Scientist: How does a binder grip a surface that mixes acidic side chains and exposed backbone with small nonpolar patches?

The target is a bacterial P-II family nitrogen regulator: MSEKMYKVEIITKNRKLEDLKDGLNEIGITGMTVTQVLGCGMQKGKTQYYRGNQYKLDLLPKVKVEVVVSTIPVEQVIAVAKKVLGSSEIGSGKIFVSEIQNAIRIRTGEEGPDALS

The starting nanobody is: QVQLQESGGGLVQAGGSLRLSCVASGRISDNIRMVWFRQAPGKERKFVAAIFRTVPFYAESVKGRFTISRDNAKNTVHLQMNSLKPEDTAVYYCHSEDVILHEKYWGKGTQVTVSS

A model of the two together, with the target as the first chain:
């Protein structure tokens, strides 16, 4: 029985969302929250020269997928995300892992891992 | 309620093999994740391996040495443990999670002891 809960936040390109959902579903993760966001970063080298000035920091549409797990290790979620998103490309995404102190289901008052479901 | 019963534990010399089995009293459907945990004396229970449908996942410490498999027709999950080390000594617990109904069950555990 796992006593700890972890939140995994995956920020990536909009076009990768469906593949990420399918990959997570294949390992039995069905509860996820998806947020449309704008990300800022270095997005492209233009074929015309570019010195820092042409390489502007722009806000681009991204998605953030959040899941909370307790029974399976976060490493499985990370492995799925890496496989789906491609780890070698610029803009492939970022994954953040944090420990969740508590979860509460409002309707029932269940707390901890029992509330995640 | 689903009951889980482990078997196959025992004493084995380092380098040896054991095969654990977990039999469920209820049906192991496609929505059930089967998991092995282990707990050494005085330590926290730790993840070993899981299988959901056809997808296995292993803790790094056992990858390449342990293989999880399931036979839904027989309501059974197996853990093949090869190249055993003294640090694999623990009580091994079978665990099931229905990922849709969110029901979780634990077995009573089976002792595995690996002597040097």
């Amino acid at each position: 029985m796992s006593e700890k809960m972890y939140k995994v936040e995956i920020i990536t390109k909009n076009r990768k969302l469906e593949d990420l959902k399918d990959g997570l579903n294949e390992i039995g993760i069905t509860g996820m929250t998806v947020t449309q966001v704008l990300g800022c970063g270095m997005q492209k080298g233009k074929t015309q020269y570019y010195r820092g000035n042409q390489y502007k920091l722009d806000l681009l549409p991204k998605v953030k997928v959040e899941v909370v797990v307790s029974t399976i290790p976060v490493e499985q979620v990370i492995a799925v995300a890496k496989k789906v998103l491609g780890s070698s490309e610029i803009g492939s995404g970022k994954i953040f892992v944090s420990e969740i102190q508590n979860a509460i289901r409002i309707r029932t008052g269940e707390e901890g891992p029992d509330a995640l479901s | 309620q689903v009951q889980l019963q482990e078997s196959g534990g025992g004493l084995v010399q380092a380098g040896g093999s054991l095969r654990l089995s977990c039999v469920a009293s209820g049906r192991i459907s496609d929505n059930i994740r089967m998991v092995w945990f282990r707990q050494a004396p005085g330590k926290e229970r730790k993840f070993v391996a899981a299988i959901f449908r056809t997808v296995p996942f292993y803790a790094e410490s056992v990858k390449g040495r342990f293989t999880i498999s399931r036979d839904n027709a027989k309501n059974t999950v197996h853990l093949q443990m090869n190249s055993l080390k003294p640090e694999d000594t623990a009580v091994y617990y079978c665990h099931s999670e229905d990922v849709i109904l969110h029901e979780k069950y634990w077995g009573k555990g089976t002792q595995v002891t690996v002597s040097s």

Colleague: It has to combine packing with hydrogen bonds that compete against water. All structures and substitution effects here are inferred from predictions, not measured. Numbering runs sequentially along each chain, and residues are the nanobody's unless assigned to the target.

Scientist: With the start as our reference, what about R53G with F57L? In CDR2, Arg53 grazes target Asn25, and Phe57 rests on target Pro73, Glu75 and Gln76.

Colleague: The pair is computed to be strongly unfavorable, with no reliable binding arrangement. Both side chains shrink, and either could be responsible.

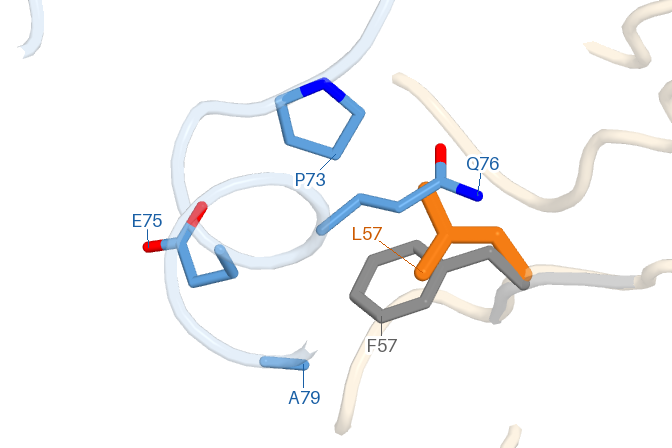
F57L overlaid on the reference pose near target Pro73, Glu75 and Gln76, with the old side chain gray, the new orange and target residues blue. These views use one predicted model apiece and draw its polar contacts as dashes; the discussion ignores those that don't recur across predictions.

Scientist: And F52D? Phe52, also in CDR2, covers target Glu26, Ile27 and Gly28.

Colleague: That is computed to be very unfavorable, and placement becomes uncertain. A carboxylate probably suits this spot poorly, offering less packing and facing an acidic neighbor.

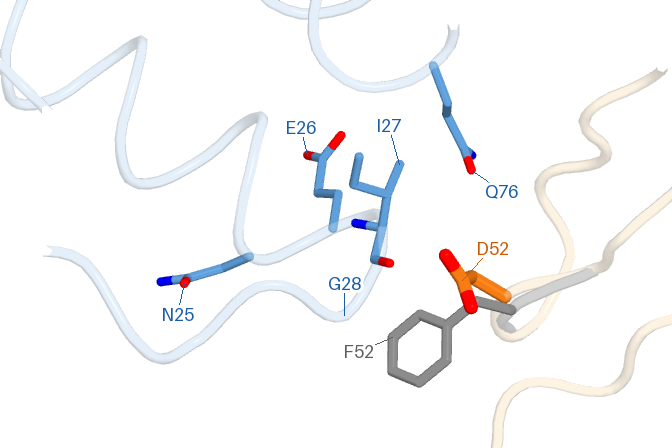
F52D overlaid on the reference pose beside target Glu26, Ile27 and Gly28.

Scientist: What does R53M do alone, given arginine's light touch on target Asn25?

Colleague: It is computed to be strongly unfavorable, leaving no dependable complex. That faint contact doesn't explain the loss.

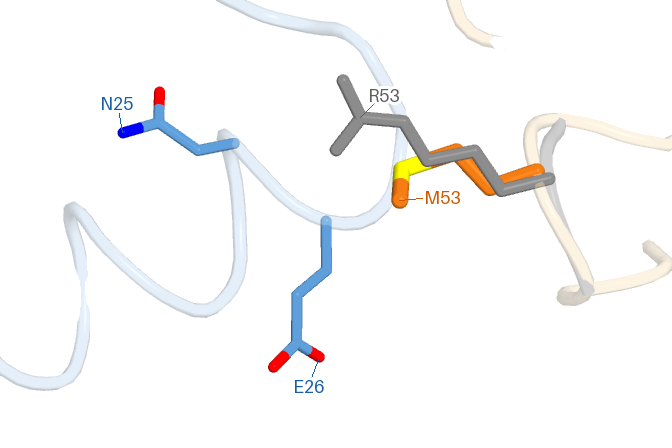
R53M overlaid on the reference pose near target Asn25 and Glu26.

Scientist: Suppose F57H changes the ring on target Pro73, while H102D replaces CDR3's contact with target Ser117?

Colleague: Together they are computed to be highly unfavorable. No clear docking emerges; a more polar ring or the added negative charge might contribute.

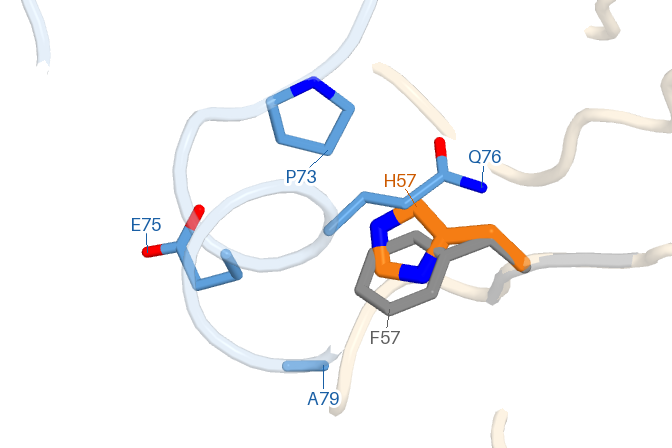
F57H overlaid on the reference pose near target Pro73, Glu75 and Gln76.

Scientist: How about R33I with H95Q? Arg33 in CDR1 hydrogen-bonds to target Ile27's backbone and lies against target Ile72; His95 skims target Thr71.

Colleague: This variant is computed to be very unfavorable and cannot be placed reliably. Isoleucine lacks arginine's hydrogen-bonding group, though its effect isn't isolated.

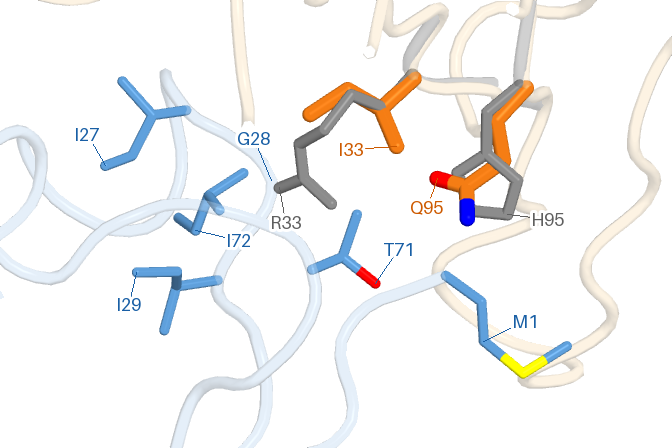
R33I and H95Q overlaid on the reference pose near target Ile27, Thr71 and Ile72.

Scientist: Lys104 in CDR3 hydrogen-bonds to target Thr71. What follows from K104S?

Colleague: The computed effect is strongly unfavorable, with the docking uncertain. Lysine's reach or charge may matter.

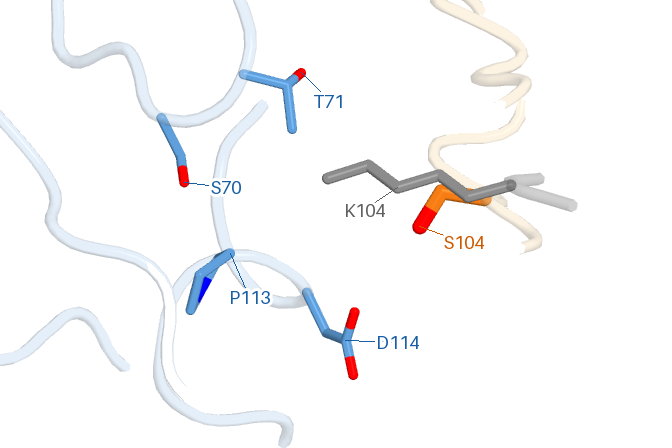
K104S near target Thr71, Pro113 and Asp114.

Scientist: And R53Y with E97D? Arg53 brushes target Asn25, while CDR3's Glu97 touches and hydrogen-bonds to target Thr71.

Colleague: They are computed to be highly unfavorable, giving no trustworthy arrangement. The shorter acid may fall short, but losing arginine could suffice.

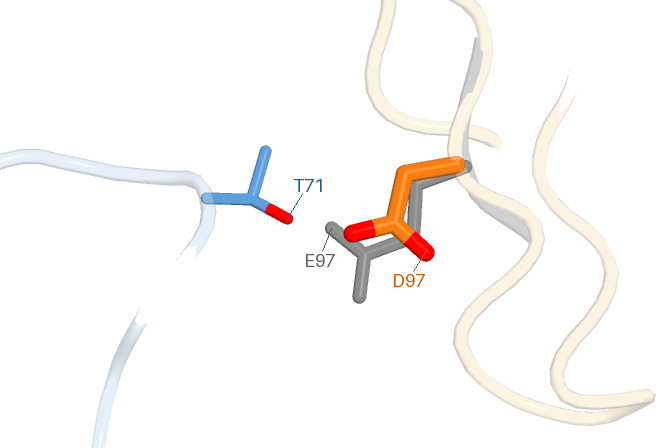
E97D overlaid on the reference pose beside target Thr71.

Scientist: What if F52H changes the ring covering target Glu26 through Gly28?

Colleague: That is computed to be unfavorable. His52 keeps target Ile27 and Gly28 but stops packing against target Glu26, which forms a salt bridge with Arg53. Contacts around target Thr71 also rearrange. The smaller, more polar ring probably covers this patch less well.

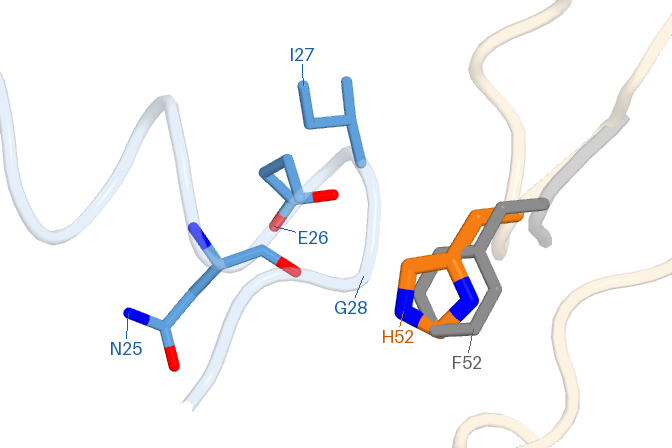
F52H beside target Glu26, Ile27 and Gly28.

Scientist: Take R33K with F52M, replacing the residues against target Ile72 and Gly28, respectively.

Colleague: The combination is computed to be very unfavorable, without a credible docking. Retaining charge and nonpolar character apparently isn't enough.

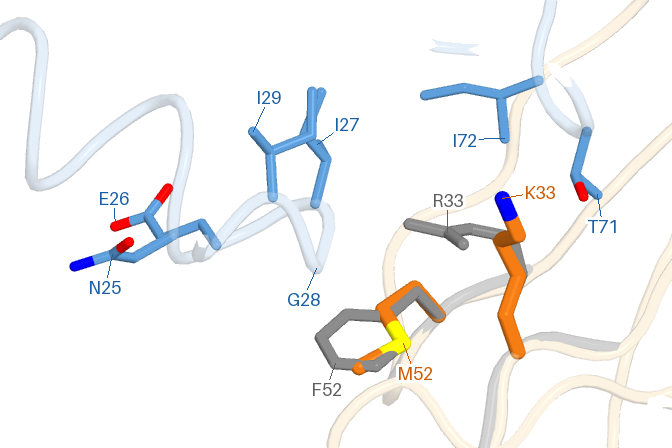
F52M and R33K overlaid on the reference pose near target Ile27, Gly28 and Ile72.

Scientist: What about V35H with R53L? Val35 in CDR1 just reaches target Thr71, as Arg53 does target Asn25.

Colleague: These are computed to be strongly unfavorable, and placement is unresolved. Histidine might crowd the interface, but arginine's removal confounds that reading.

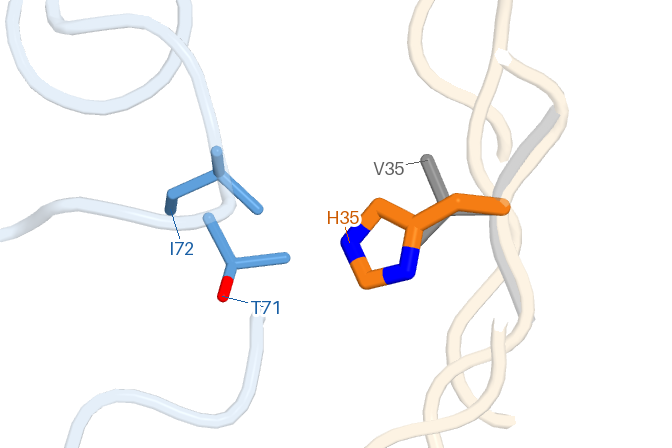
V35H overlaid on the reference pose beside target Thr71 and Ile72.

Scientist: How does E97V fare, replacing the glutamate bonded to target Thr71?

Colleague: It is computed to be unfavorable. Valine hardly reaches that threonine, and Lys104 loses its bond there, although Phe37 and His95 now pack against it. Arg33 gains a bond to target Gln76, apparently without making up the difference.

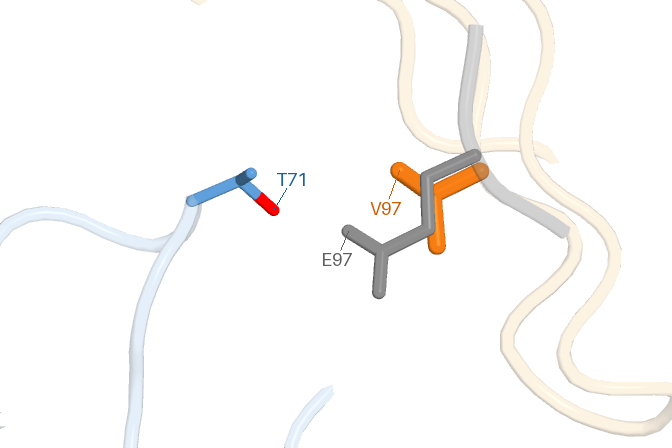
E97V beside target Thr71.

Scientist: And F52H together with V99T? Phe52 and CDR3's Val99 both touch target Gly28.

Colleague: The computed result is roughly neutral, so the reference stays. His52 hydrogen-bonds to target Glu26's backbone, and Thr99's backbone bonds to target Thr30. Since F52H alone loses ground, V99T seems to compensate, perhaps through these bonds.

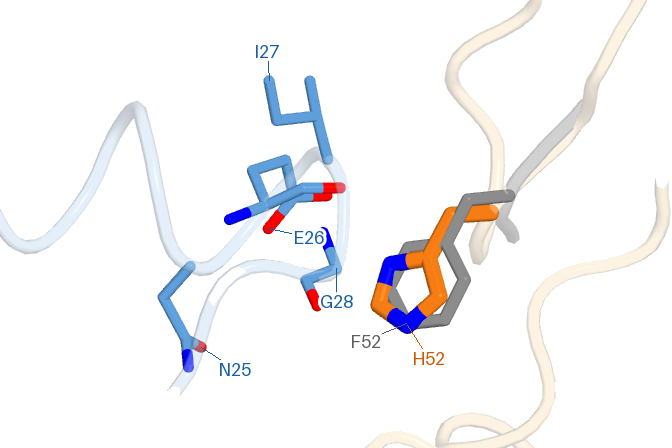
F52H near target Asn25, Glu26, Ile27 and Gly28.

Scientist: What happens when E97F puts a ring where glutamate bonds to target Thr71?

Colleague: The substitution is computed to be unfavorable. Phe97 rests against the threonine, which gains a hydrogen bond from His95 but loses those from Glu97 and Lys104. Nonpolar bulk may suit this polar spot poorly.

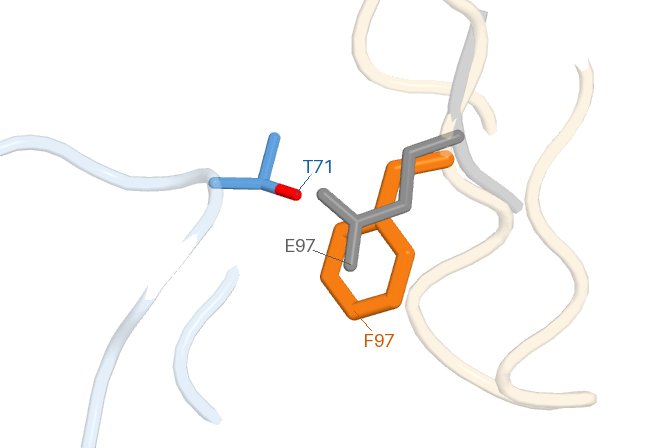
E97F beside target Thr71.

Scientist: And F57W, at the ring lying on target Pro73, Glu75 and Gln76?

Colleague: This is computed to be favorable and becomes the reference. Trp57 contacts target Glu75, Gln76 and Ala79, so the larger ring plausibly fits further along that helix. Arg33 switches its hydrogen bonding from target Ile27 to target Thr71, where Phe37 gains packing, Glu97 loses packing and Lys104 loses its bond.

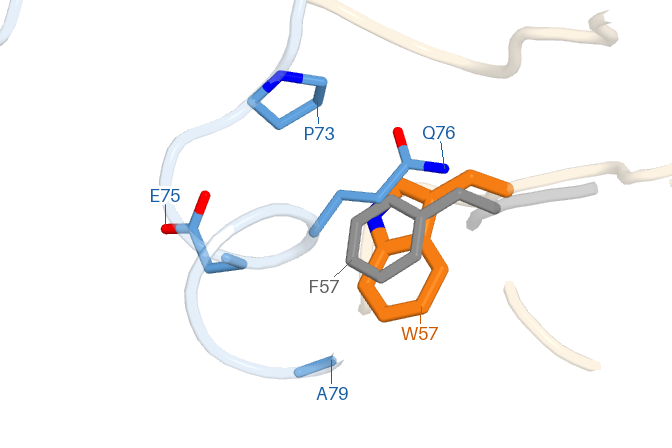
F57W beside target Pro73, Glu75, Gln76 and Ala79.

Scientist: From there, what about W57Y with H102Y? Trp57 lies along that helix, and His102 meets target Ser117.

Colleague: The pair is computed to be unfavorable. Tyr102 keeps the serine contact. Tyr57 touches target Pro73 and Gln76, bonding to the latter's backbone, but misses target Glu75 and Ala79. Reduced helix coverage could be the cause, though neither substitution is isolated.

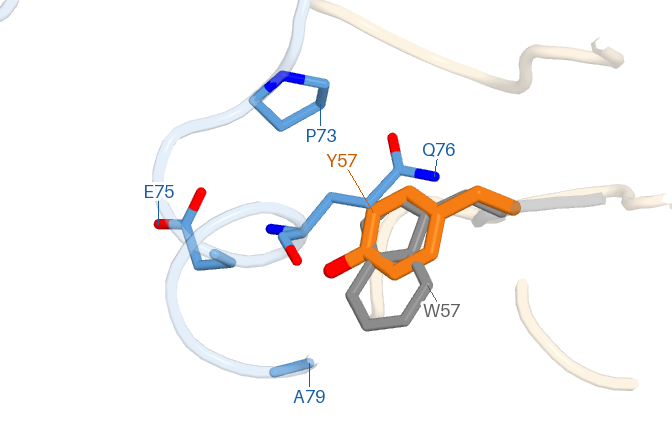
W57Y beside target Pro73, Gln76 and Ala79.

Scientist: Consider V55N with E97S. Val55 in CDR2 has no consistent partner, and Glu97 still hydrogen-bonds to target Thr71.

Colleague: They are computed to be favorable, and both join Trp57 in the reference. Asn55 grazes target Glu26, while Ser97 makes no lasting contact. Framework Arg45 gains a salt bridge with target Glu3, Lys104 moves its bond from target Pro113's backbone to target Leu116's, and Arg33 releases target Thr71's side chain. The benefit may be indirect, and neither substitution can claim it alone.

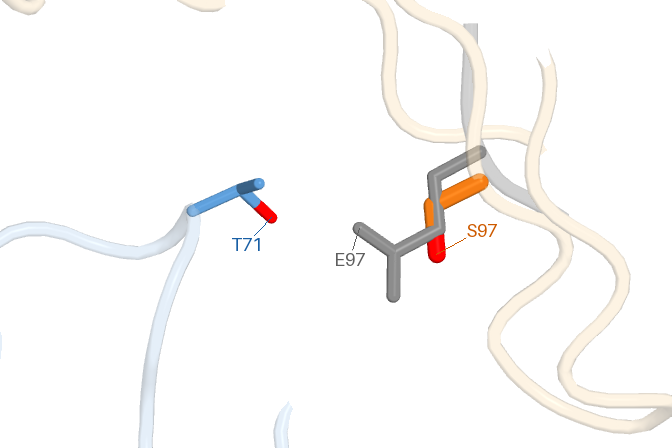
E97S beside target Thr71.

Scientist: What of R33K with V99F? Arg33 now bonds to target Thr71's backbone and touches target Ile72. Val99 contacts target Gly28 and Thr30, its backbone bonding to the latter.

Colleague: That variant is computed to be highly unfavorable, with no reliable placement. Altered hydrogen bonding or crowding by phenylalanine could be responsible.

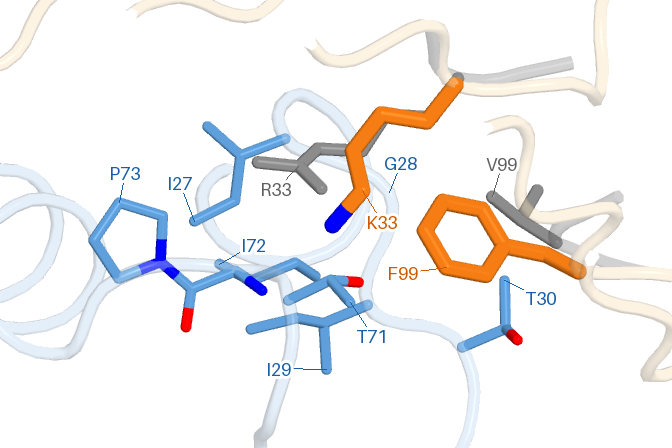
V99F and R33K overlaid on the reference pose near target Gly28, Thr30, Thr71 and Ile72.

Scientist: And R33K alone, at that contact with target Thr71 and Ile72?

Colleague: By itself it is computed to be strongly unfavorable. Lys33 finds no steady partner and the nanobody shifts, separating Arg45 from its salt bridge and Phe47 from target Pro73. Since charge is conserved, arginine's reach and flat, hydrogen-bonding guanidinium group probably matter.

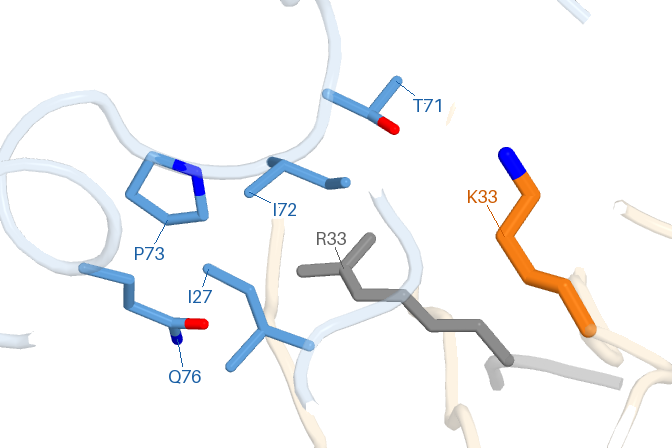
R33K near target Thr71, Ile72 and Pro73.

Scientist: How about R33L with F52G, changing that same arginine and the ring over target Glu26 through Gly28?

Colleague: Together they are computed to be very unfavorable, and no convincing complex emerges. Removing the guanidinium and the ring plausibly costs both bonding and packing.

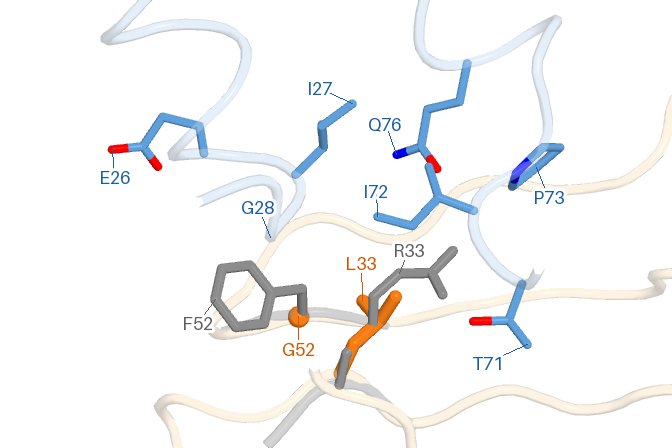
R33L and F52G overlaid on the reference pose near target Glu26, Gly28, Thr71 and Ile72.

Scientist: Which design comes out best overall?

Colleague: The one carrying V55N, F57W and E97S, computed to be far more favorable than the start, with a confidently predicted interface: QVQLQESGGGLVQAGGSLRLSCVASGRISDNIRMVWFRQAPGKERKFVAAIFRTNPWYAESVKGRFTISRDNAKNTVHLQMNSLKPEDTAVYYCHSSDVILHEKYWGKGTQVTVSS

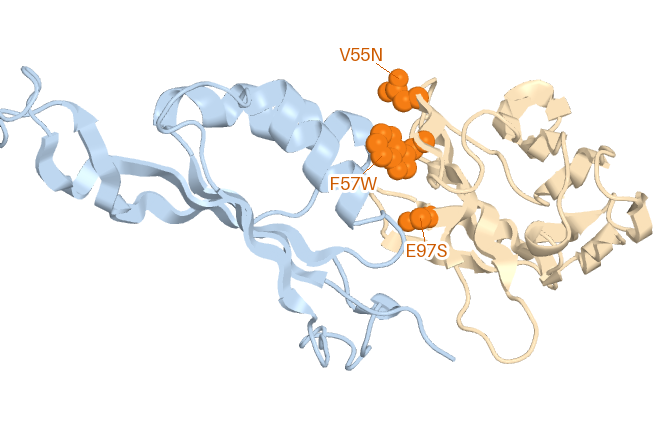
The final complex, with the target pale blue, the nanobody pale orange and side chains differing from the start as orange spheres.

Scientist: So what does this target want from a binder?

Colleague: The predictions favor Arg33 reaching target Thr71's backbone and Ile72, flanked by two rings: Phe52 over target Glu26 through Gly28, and Trp57 on target Gln76 and Ala79. Phe37 and His95 pack against target Thr71, Phe47 against target Pro73, and Val99 against target Gly28 and Thr30. Arg45 and Trp106 engage target Glu3, while His102 and Lys104 hold the target's C-terminal tail. Polar Asn55 and Ser97 are favored as a pair, and Arg53 appears worth keeping despite its sparse contacts.

They disfavor lysine at nanobody position 33, aspartate or an uncompensated histidine at 52, valine or phenylalanine at 97, and shortening Lys104 to serine.